# Tuning a nanobody against a plasmid maintenance system killer protein

The target is a plasmid maintenance system killer protein from Actinomycetes, possibly just one domain of it.

Target sequence: MIQSFGARETEELFVRGYARRWHPQLCVAATRKLSILDAASSMQDLAAIQSLRLEKLAGKREGTWSIRVNKQWRIVFQWGIDGPEGVELSDYHA

Starting nanobody: QVQLVESGGGLVQAEGSLRLSCLVSGDVDDLGVSGWYRQAPGKQREFVARITANGFTSYADSVRGRFTISKDNSKKTLYLQMGSLQPEDTAVYYCRLYYYGDYWGQGTQVTVSS

Modelled complex:
Amino acid sequence: MIQSFGARETEELFVRGYARRWHPQLCVAATRKLSILDAASSMQDLAAIQSLRLEKLAGKREGTWSIRVNKQWRIVFQWGIDGPEGVELSDYHA
Amino acid sequence: QVQLVESGGGLVQAEGSLRLSCLVSGDVDDLGVSGWYRQAPGKQREFVARITANGFTSYADSVRGRFTISKDNSKKTLYLQMGSLQPEDTAVYYCRLYYYGDYWGQGTQVTVSS
């Protein structure tokens, strides 16, 4: 289960299924991926879903992972003891 | 403050059906992200079903096709329709709401006899 969010707008998106910051089509797609992340019990659960393209981020974001939403957007997070932490919808070029 | 109360659990024979309800009270204007979890004796609590704010549903593989999650925002109530019940479904069932924090119900016992 998701333990915390890295941004208030990402938490609003998760709770409400929309946020004014993002286009409605992105909100729908990202909400589906957030639901999958919340349902995961382990990193192995995420890795088994090839379409998520689970990857470890390098450099400054050591310990940070991502799953793909589309060509431009990803969800980034750390895997804590009890599940995903610091969950945030992020632009690939941000 | 937010409170969740489960009801509808009980004893049922295999292949039977039950409908669980979860009444949400407190300062909540919609049901947010909500779901059902279960815990059998000696096991870890496991995911059963989830429904998002915009109505997207997901299920554990073990219950897919037999259980249906739904919600009624006007009644502040989350439901789990359980069909084709098996002894392996025996557990305490908990409702969960994420609404700017996690909220859990007290649980309702479901017992499926062979």
């Amino acid at each position: 289960m998701i333990q915390s969010f890295g941004a208030r707008e990402t938490e609003e998106l998760f709770v409400r299924g929309y946020a004014r910051r993002w286009h409605p089509q992105l909100c729908v797609a990202a909400t589906r991926k957030l639901s999958i992340l919340d349902a995961a019990s382990s990193m192995q659960d995420l890795a088994a879903i090839q379409s998520l393209r689970l990857e470890k981020l390098a450099g400054k974001r050591e310990g940070t992972w991502s799953i793909r939403v589309n060509k431009q957007w990803r969800i980034v997070f750390q895997w804590g003891i009890d599940g995903p932490e610091g969950v945030e919808l992020s632009d690939y070029h941000a | 403050q937010v409170q969740l109360v489960e009801s509808g659990g009980g004893l049922v024979q295999a292949e039977g059906s039950l409908r669980l309800s979860c009444l949400v009270s407190g300062d909540v204007d919609d049901l947010g992200v909500s779901g059902w979890y279960r815990q059998a004796p000696g096991k870890q609590r496991e995911f059963v079903a989830r429904i998002t704010a915009n109505g997207f549903t997901s299920y554990a593989d073990s219950v897919r096709g037999r259980f249906t999650i739904s919600k009624d925002n006007s009644k502040k109530t989350l439901y789990l329709q359980m069909g084709s019940l098996q002894p392996e479904d025996t557990a305490v069932y908990y409702c969960r709401l994420y609404y700017y924090g996690d909220y859990w119900g007290q649980g309702t016992q479901v017992t499926v006899s062979s």

Residues are numbered sequentially along each chain, not by an antibody scheme. All structures and binding effects described here are predicted by computer, not measured in a laboratory.

The starting design sits against the target's N-terminal region and helices. In the nanobody's CDR3, Tyr98, Tyr99 and Tyr100 gather around target Val15. Tyr98 also touches Phe5 and Phe14 and hydrogen-bonds to Glu11, while Tyr100 hydrogen-bonds to Arg16. Binder Arg96 and Arg50 form salt bridges with target Asp38, and binder Asp29 forms one with Arg16. Arg96 and framework residues Tyr37 and Trp104 rest against target Met1.

Each design is built from, and compared with, the current lead, the best design so far.

## p.Ser58Thr

With p.Ser58Thr, the modelled interaction is essentially unchanged. In CDR2, Ser58 only grazes target Ser35, whereas threonine hydrogen-bonds to it. An exposed hydrogen bond competes with water, which may explain why it adds so little. The starting design remains the lead.

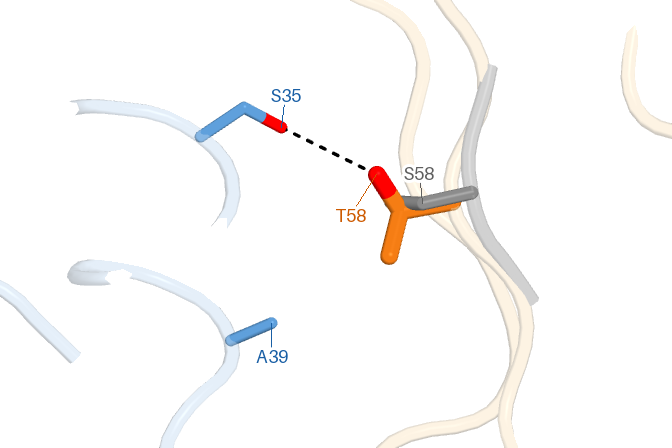
p.Ser58Thr near target Ser35 and Ala39, with the old side chain gray, the new one orange and target residues blue. These views use one predicted model apiece and draw its polar contacts as dashes; the discussion ignores those that don't recur across predictions.

## p.Asp30Glu/p.Val33Pro/p.Ser58Thr

The combination p.Asp30Glu/p.Val33Pro/p.Ser58Thr is superior by the score and becomes the current lead. In CDR1, Val33 touches target Phe14, and proline extends that contact to Val15. Glu30 skims target Val15 and Arg16 just as aspartate does, and Thr58 has no lasting contact here. Proline's rigid, nonpolar ring is a plausible contributor, but its effect is not isolated.

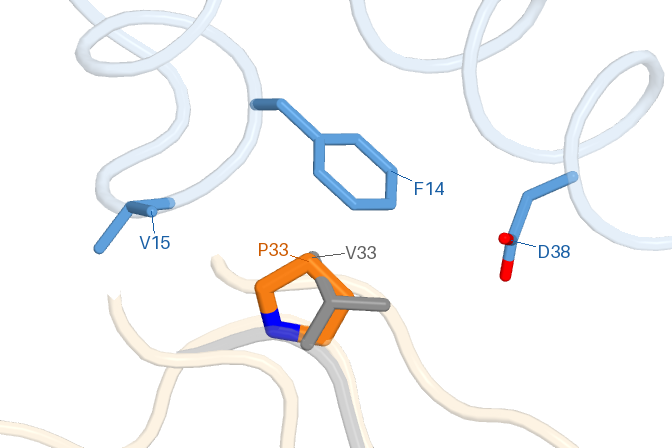
p.Val33Pro with target Phe14, Val15 and Asp38.

## p.Glu30Ser/p.Arg50Tyr

The modelled interaction gets stronger with p.Glu30Ser/p.Arg50Tyr, and both substitutions are carried forward. Position 30 stays peripheral, with serine just brushing target Arg16. In CDR2, Arg50 gives up its salt bridge to target Asp38 and its contact with Ala39. Tyrosine instead lies against Ser35 and Asp38 and hydrogen-bonds to the latter. Since binder Arg96 already pairs with Asp38, another positive charge may be unnecessary, though either substitution could account for the gain.

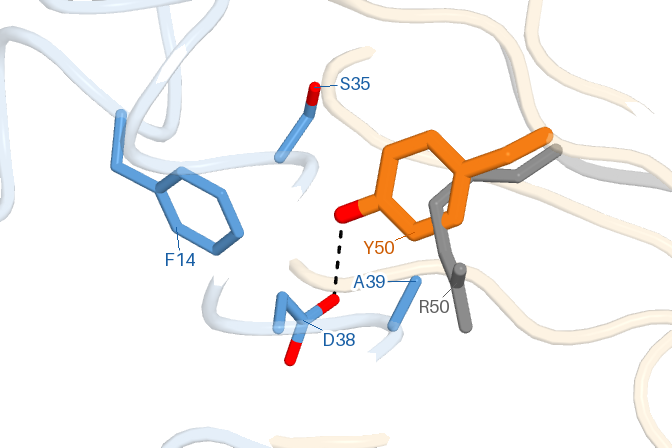
p.Arg50Tyr with target Phe14, Ser35, Asp38 and Ala39.

## p.Thr52Leu/p.Thr58Ser/p.Asp102Gly

The design carrying p.Thr52Leu/p.Thr58Ser/p.Asp102Gly is far inferior by the score and is discarded. In the lead, CDR2's Thr52 rests on target Thr31, Thr58 has no stable partner, and CDR3's Asp102 grazes target Ile2. The variant cannot be placed reliably on the target, so its contacts are unknown. Leucine might crowd the interface, or glycine might loosen CDR3.

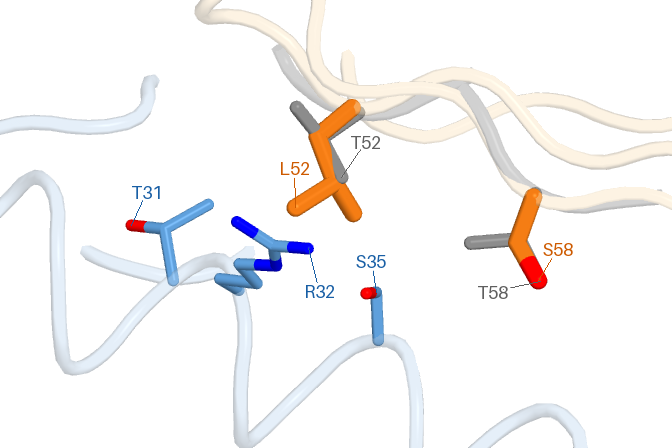
p.Thr52Leu/p.Thr58Ser laid onto the earlier design's pose, with target Thr31, Arg32 and Ser35.

## p.Asn54Gly/p.Arg96Lys/p.Tyr100Ile

Under p.Asn54Gly/p.Arg96Lys/p.Tyr100Ile, the modelled interaction gets much weaker, so the lead stands. Glycine loses CDR2 Asn54's hydrogen bond to the target Gly17 backbone and its contacts with Gly17 and Thr31. Lys96 preserves the Asp38 salt bridge and Met1 contact. Tyr100 covers target Glu11, Glu12 and Val15 and hydrogen-bonds to Arg16, but isoleucine hardly reaches Glu11. The losses at 54 and 100 are both suspects.

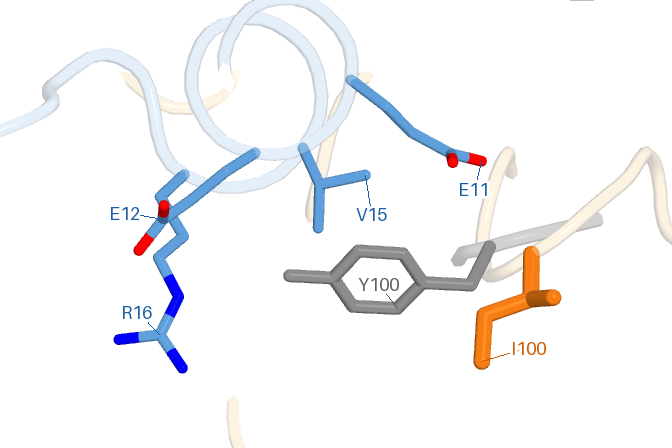
p.Tyr100Ile with target Glu11, Glu12, Val15 and Arg16.

## p.Tyr100Val

On its own, p.Tyr100Val is far inferior by the score and is dropped. Valine only skims target Glu11 and Val15, losing the Glu12 contact and the Arg16 hydrogen bond. A short, branched side chain apparently cannot span this helical surface as a flat ring does. A similar loss could explain the isoleucine design.

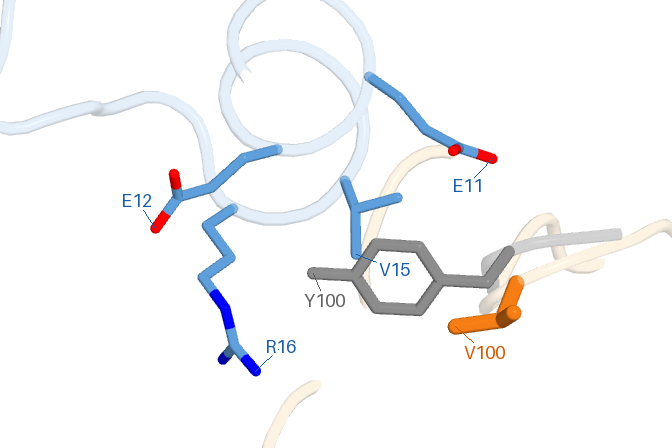
p.Tyr100Val with target Glu11, Glu12, Val15 and Arg16.

## p.Arg96Ser

The single substitution p.Arg96Ser makes the modelled interaction much weaker and is not kept. Arginine lies along target Met1 and pairs with Asp38, while the serine variant has no dependable predicted placement. Serine is short and uncharged, so it probably performs neither job.

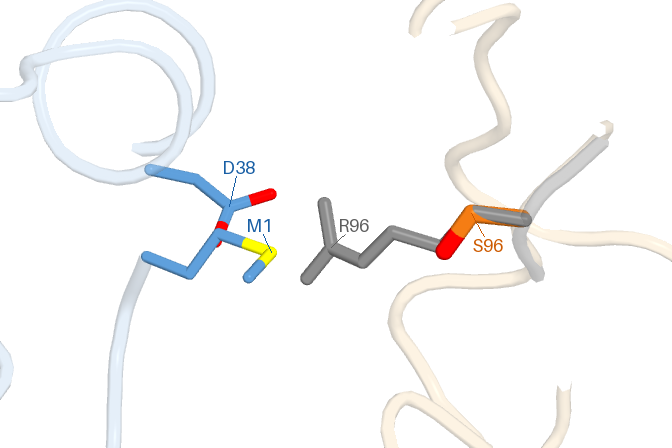
p.Arg96Ser laid onto the earlier design's pose, with target Met1 and Asp38.

## p.Asn54Lys/p.Tyr100Thr

By the score, p.Asn54Lys/p.Tyr100Thr is far inferior, leaving the lead in place. It replaces both the asparagine at target Gly17 and the ring over Glu11, Glu12 and Val15, and the prediction settles on no trustworthy arrangement. Threonine resembles valine in shape, so losing the ring may be explanation enough. Lysine's share is unknown.

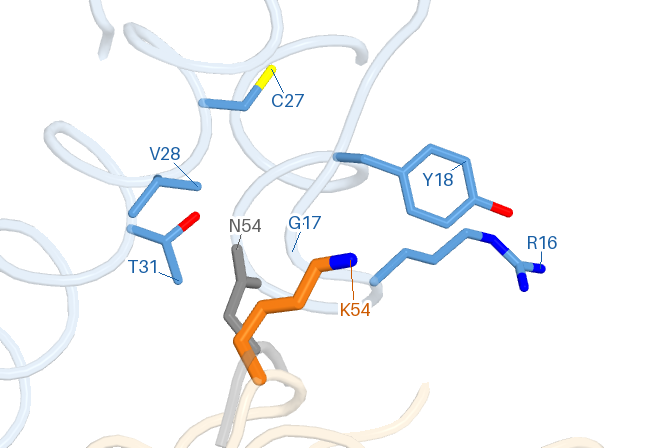
p.Asn54Lys with target Arg16, Gly17, Tyr18, Cys27, Val28 and Thr31.

## p.Tyr100Phe/p.Asp102Asn

For p.Tyr100Phe/p.Asp102Asn, the score is about level with the lead, which is retained. Phenylalanine still covers target Glu11, Glu12 and Val15, although it lacks the hydrogen bond to Arg16. Asn102 stays at the margin, brushing Met1 as well as Ile2. Set beside the valine result, this suggests that the ring at 100 matters much more than its hydroxyl.

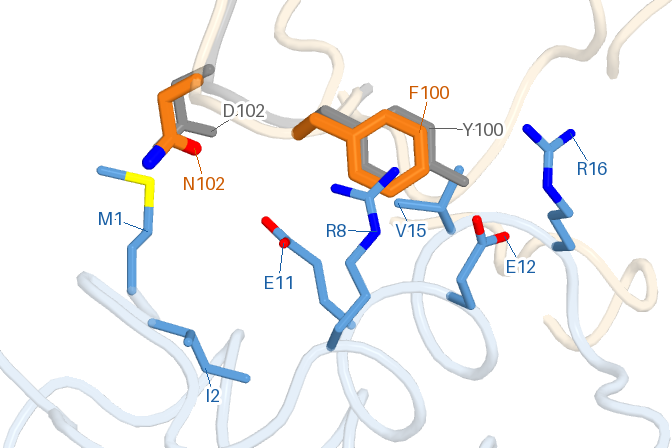
p.Tyr100Phe/p.Asp102Asn with target Met1, Ile2, Arg8, Glu11, Glu12, Val15 and Arg16.

## p.Tyr50Asn

With p.Tyr50Asn, the modelled interaction gets stronger, giving a new lead. Tyrosine's packing against target Ser35 and Asp38 disappears, along with its hydrogen bond to Asp38. Asparagine instead hydrogen-bonds to the Ser35 backbone, and binder Tyr37 regains contact with target Met1. A compact amide may let the framework settle better against the target. Because this substitution comes alone, the predicted gain belongs to it.

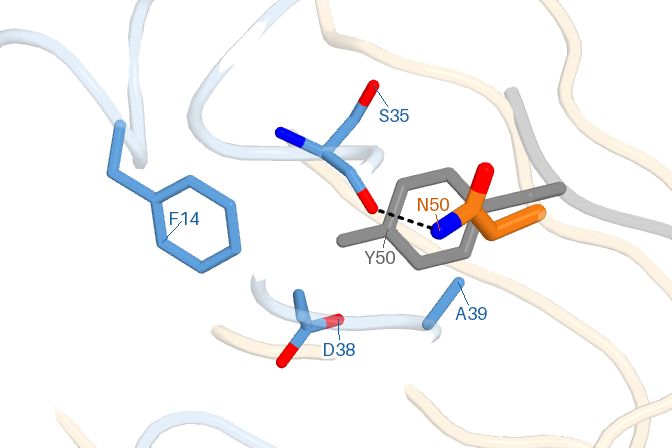
p.Tyr50Asn with target Phe14, Ser35, Asp38 and Ala39.

## p.Thr52Tyr/p.Ala53His

The pair p.Thr52Tyr/p.Ala53His is inferior by the score and is set aside. Tyr52 leaves target Thr31 for Phe14, Ser35 and Asp38, hydrogen-bonding to Asp38 and the Ser35 backbone. Where Ala53 touches Arg16, histidine spreads across Val15, Arg16 and Gly17 and bonds to the Val15 and Arg16 backbones. Binder Phe56 and Thr58 also gain contact with Ser35 and Ala39, respectively.

However, binder Asn50 and Asn54 lose their hydrogen bonds to the target backbone, and framework Phe47 loses its contact with Ala39. The larger side chains seem to displace a better-fitting arrangement, so added contacts need not mean a better design.

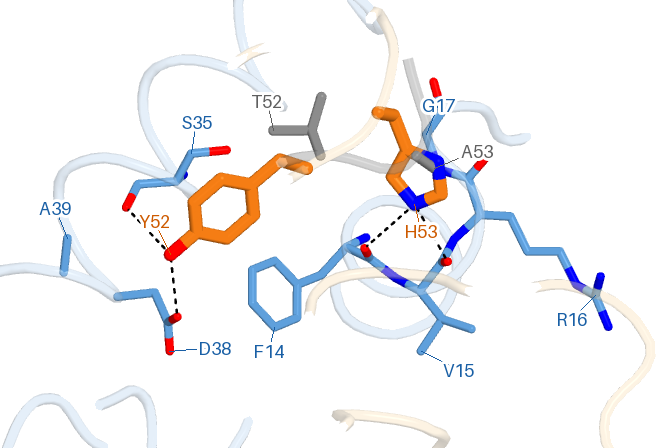
p.Thr52Tyr/p.Ala53His with target Phe14, Val15, Arg16, Gly17, Ser35, Asp38 and Ala39.

## p.Pro33Met

Introducing p.Pro33Met leaves the modelled interaction about as strong as before, and proline stays. Methionine keeps the contact with target Phe14 and trades Val15 for Ser35. That a flexible chain does as well suggests proline's rigidity is not essential.

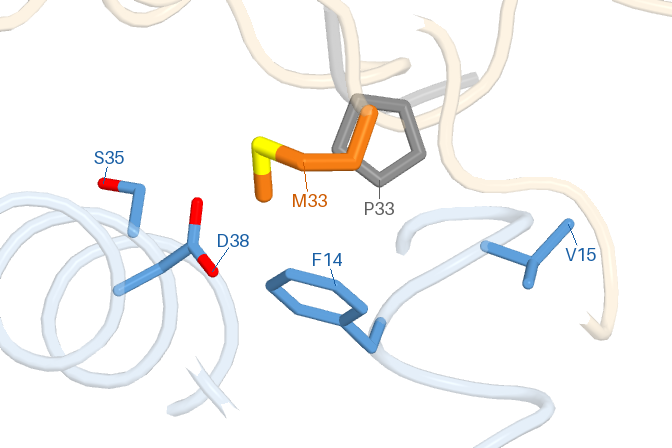
p.Pro33Met with target Phe14, Val15, Ser35 and Asp38.

## p.Thr52Ser

The score scarcely moves with p.Thr52Ser, so the lead keeps threonine. Without the methyl group, firm contact with target Thr31 fades to a light touch on Thr31 and Ser35. Meanwhile, binder Thr58 reaches target Ala39 and Tyr100 gains a hydrogen bond to Glu12, perhaps compensating. Either small hydroxyl side chain appears to fit.

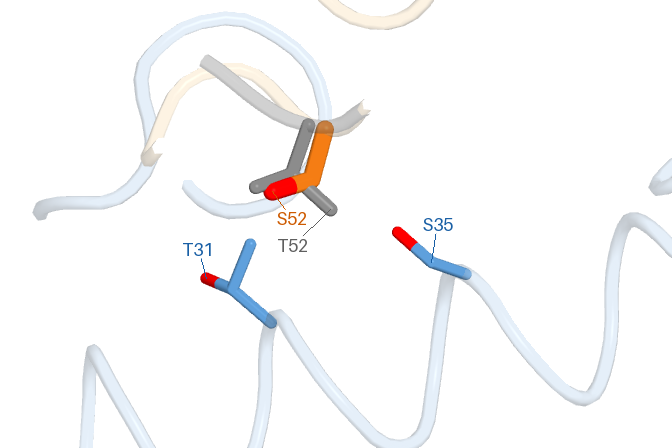
p.Thr52Ser with target Thr31 and Ser35.

## p.Pro33Leu

The p.Pro33Leu design is comparable by the score and is not adopted. Leucine touches target Phe14 but not Val15. Every residue tried at 33 reaches Phe14, suggesting that nonpolar contact there is the shared requirement. It also leaves open how much proline contributed to the earlier gain.

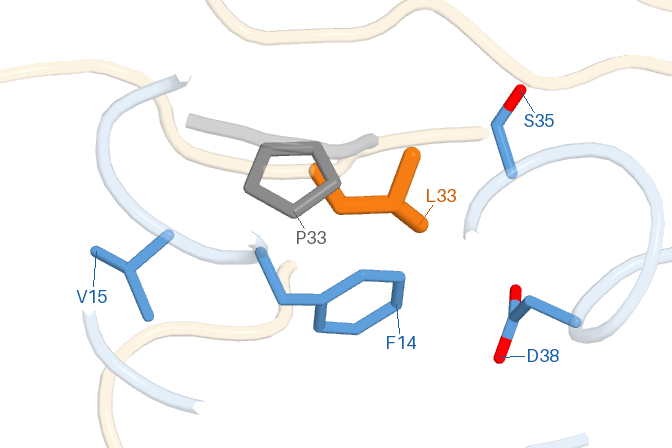
p.Pro33Leu with target Phe14, Val15, Ser35 and Asp38.

## p.Asn50Arg/p.Asn54Leu

The modelled interaction gets weaker with p.Asn50Arg/p.Asn54Leu, and neither is kept. Arg50 touches target Ala39 but loses the Ser35 backbone hydrogen bond. Leu54 rests on Gly17, Val28 and Thr31, with no side-chain group able to bond to the Gly17 backbone. Binder Tyr37, Phe47 and Thr52 come away from Met1, Ala39 and Thr31, respectively. The added bulk may shift the whole binding face, though the two effects cannot be separated.

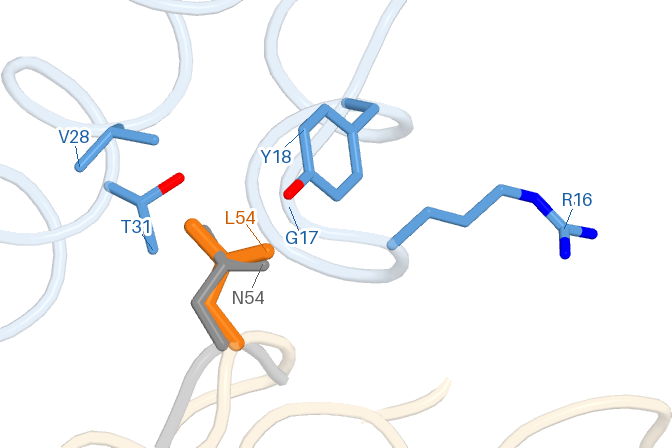
p.Asn54Leu with target Arg16, Gly17, Tyr18, Val28 and Thr31.

## p.Asn50Arg/p.Thr52Leu

Combining p.Asn50Arg/p.Thr52Leu gives a design far inferior by the score, so the lead holds. Arg50 trades the Ser35 backbone bond for a salt bridge with target Asp38 and contact with Ala39, while Leu52 moves from Thr31 to Ser35. Binder Phe47 loses Ala39, and Asn54 detaches from Gly17. Every design with a larger residue at 52 fares worse, hinting at limited room, although each carries other substitutions.

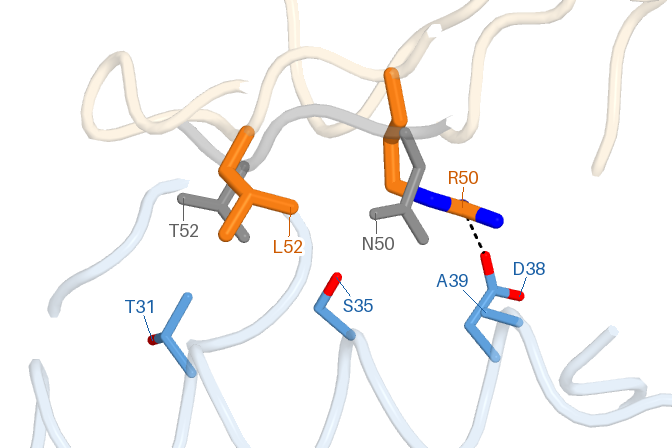
p.Asn50Arg/p.Thr52Leu with target Thr31, Ser35, Asp38 and Ala39.

## p.Arg96Tyr

With p.Arg96Tyr, the modelled interaction gets much weaker, and arginine is retained. The variant's position on the target is too uncertain to read contacts from. Tyrosine offers bulk that might meet target Met1, but no charge for Asp38. Since small serine also fares badly, a long, positive side chain is probably what this position needs.

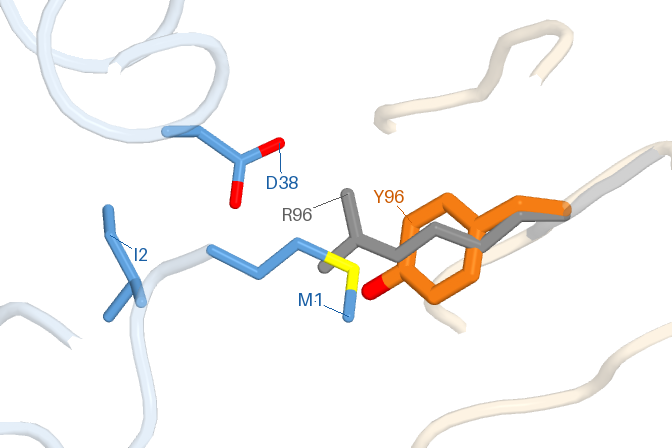
p.Arg96Tyr laid onto the earlier design's pose, with target Met1, Ile2 and Asp38.

## p.Asn54Asp

After p.Asn54Asp, the score is roughly the same, and the lead is unchanged. Aspartate loses both the hydrogen bond and the packing at target Gly17, merely grazing Val28. The contacts do not explain why this costs so little. The Gly17 bond seems dispensable, so its loss alone is unlikely to account for the earlier setbacks.

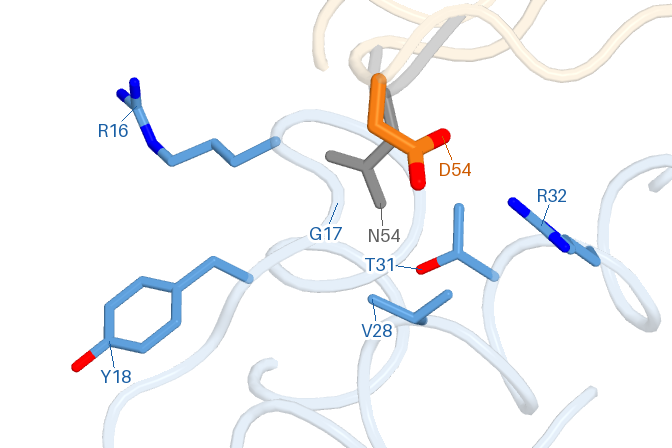
p.Asn54Asp with target Arg16, Gly17, Tyr18, Val28, Thr31 and Arg32.

## The resulting design

The best design overall is the lead established by p.Tyr50Asn. Relative to the start it carries p.Asp30Ser/p.Val33Pro/p.Arg50Asn/p.Ser58Thr. It is far superior by the score, and its interface is predicted with confidence.

Final sequence: QVQLVESGGGLVQAEGSLRLSCLVSGDVDSLGPSGWYRQAPGKQREFVANITANGFTTYADSVRGRFTISKDNSKKTLYLQMGSLQPEDTAVYYCRLYYYGDYWGQGTQVTVSS

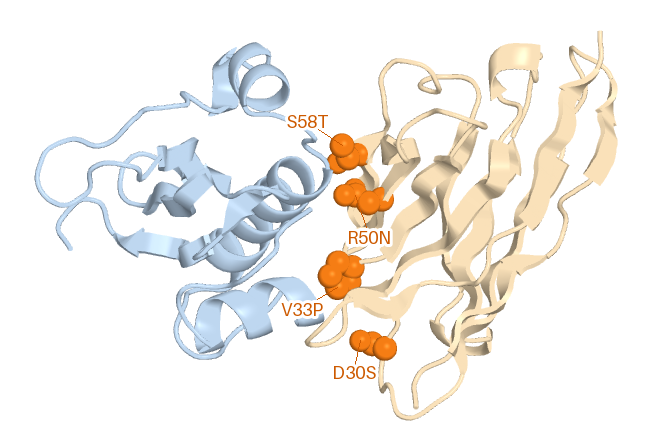
The whole final complex, with the target pale blue, the binder pale orange and side chains that differ from the start as orange spheres.

## What this target wants from a binder

The predictions favor two CDR3 anchors. One is a long, positive side chain at binder position 96, lying along target Met1 and pairing with Asp38. Arginine serves, while lysine keeps those contacts but is never tested alone. The other is an aromatic ring at 100, tyrosine or phenylalanine, covering the Glu11 to Val15 surface. Binder Asp29, Tyr37, Tyr98, Tyr99 and Trp104 also contact the target in both the starting and final designs, but are never varied.

In CDR2, the predictions favor compact residues: asparagine at 50 for the target's Ser35 backbone, threonine or serine at 52 beside Thr31, and asparagine or aspartate at 54. Position 33 accepts several nonpolar side chains against target Phe14, and positions 30 and 58 make little steady contact.

The predictions argue against removing the charge at 96 or putting a short, branched residue at 100. With less certainty, they also disfavor enlarging positions 50 to 54, where new contacts repeatedly come at the expense of the existing fit.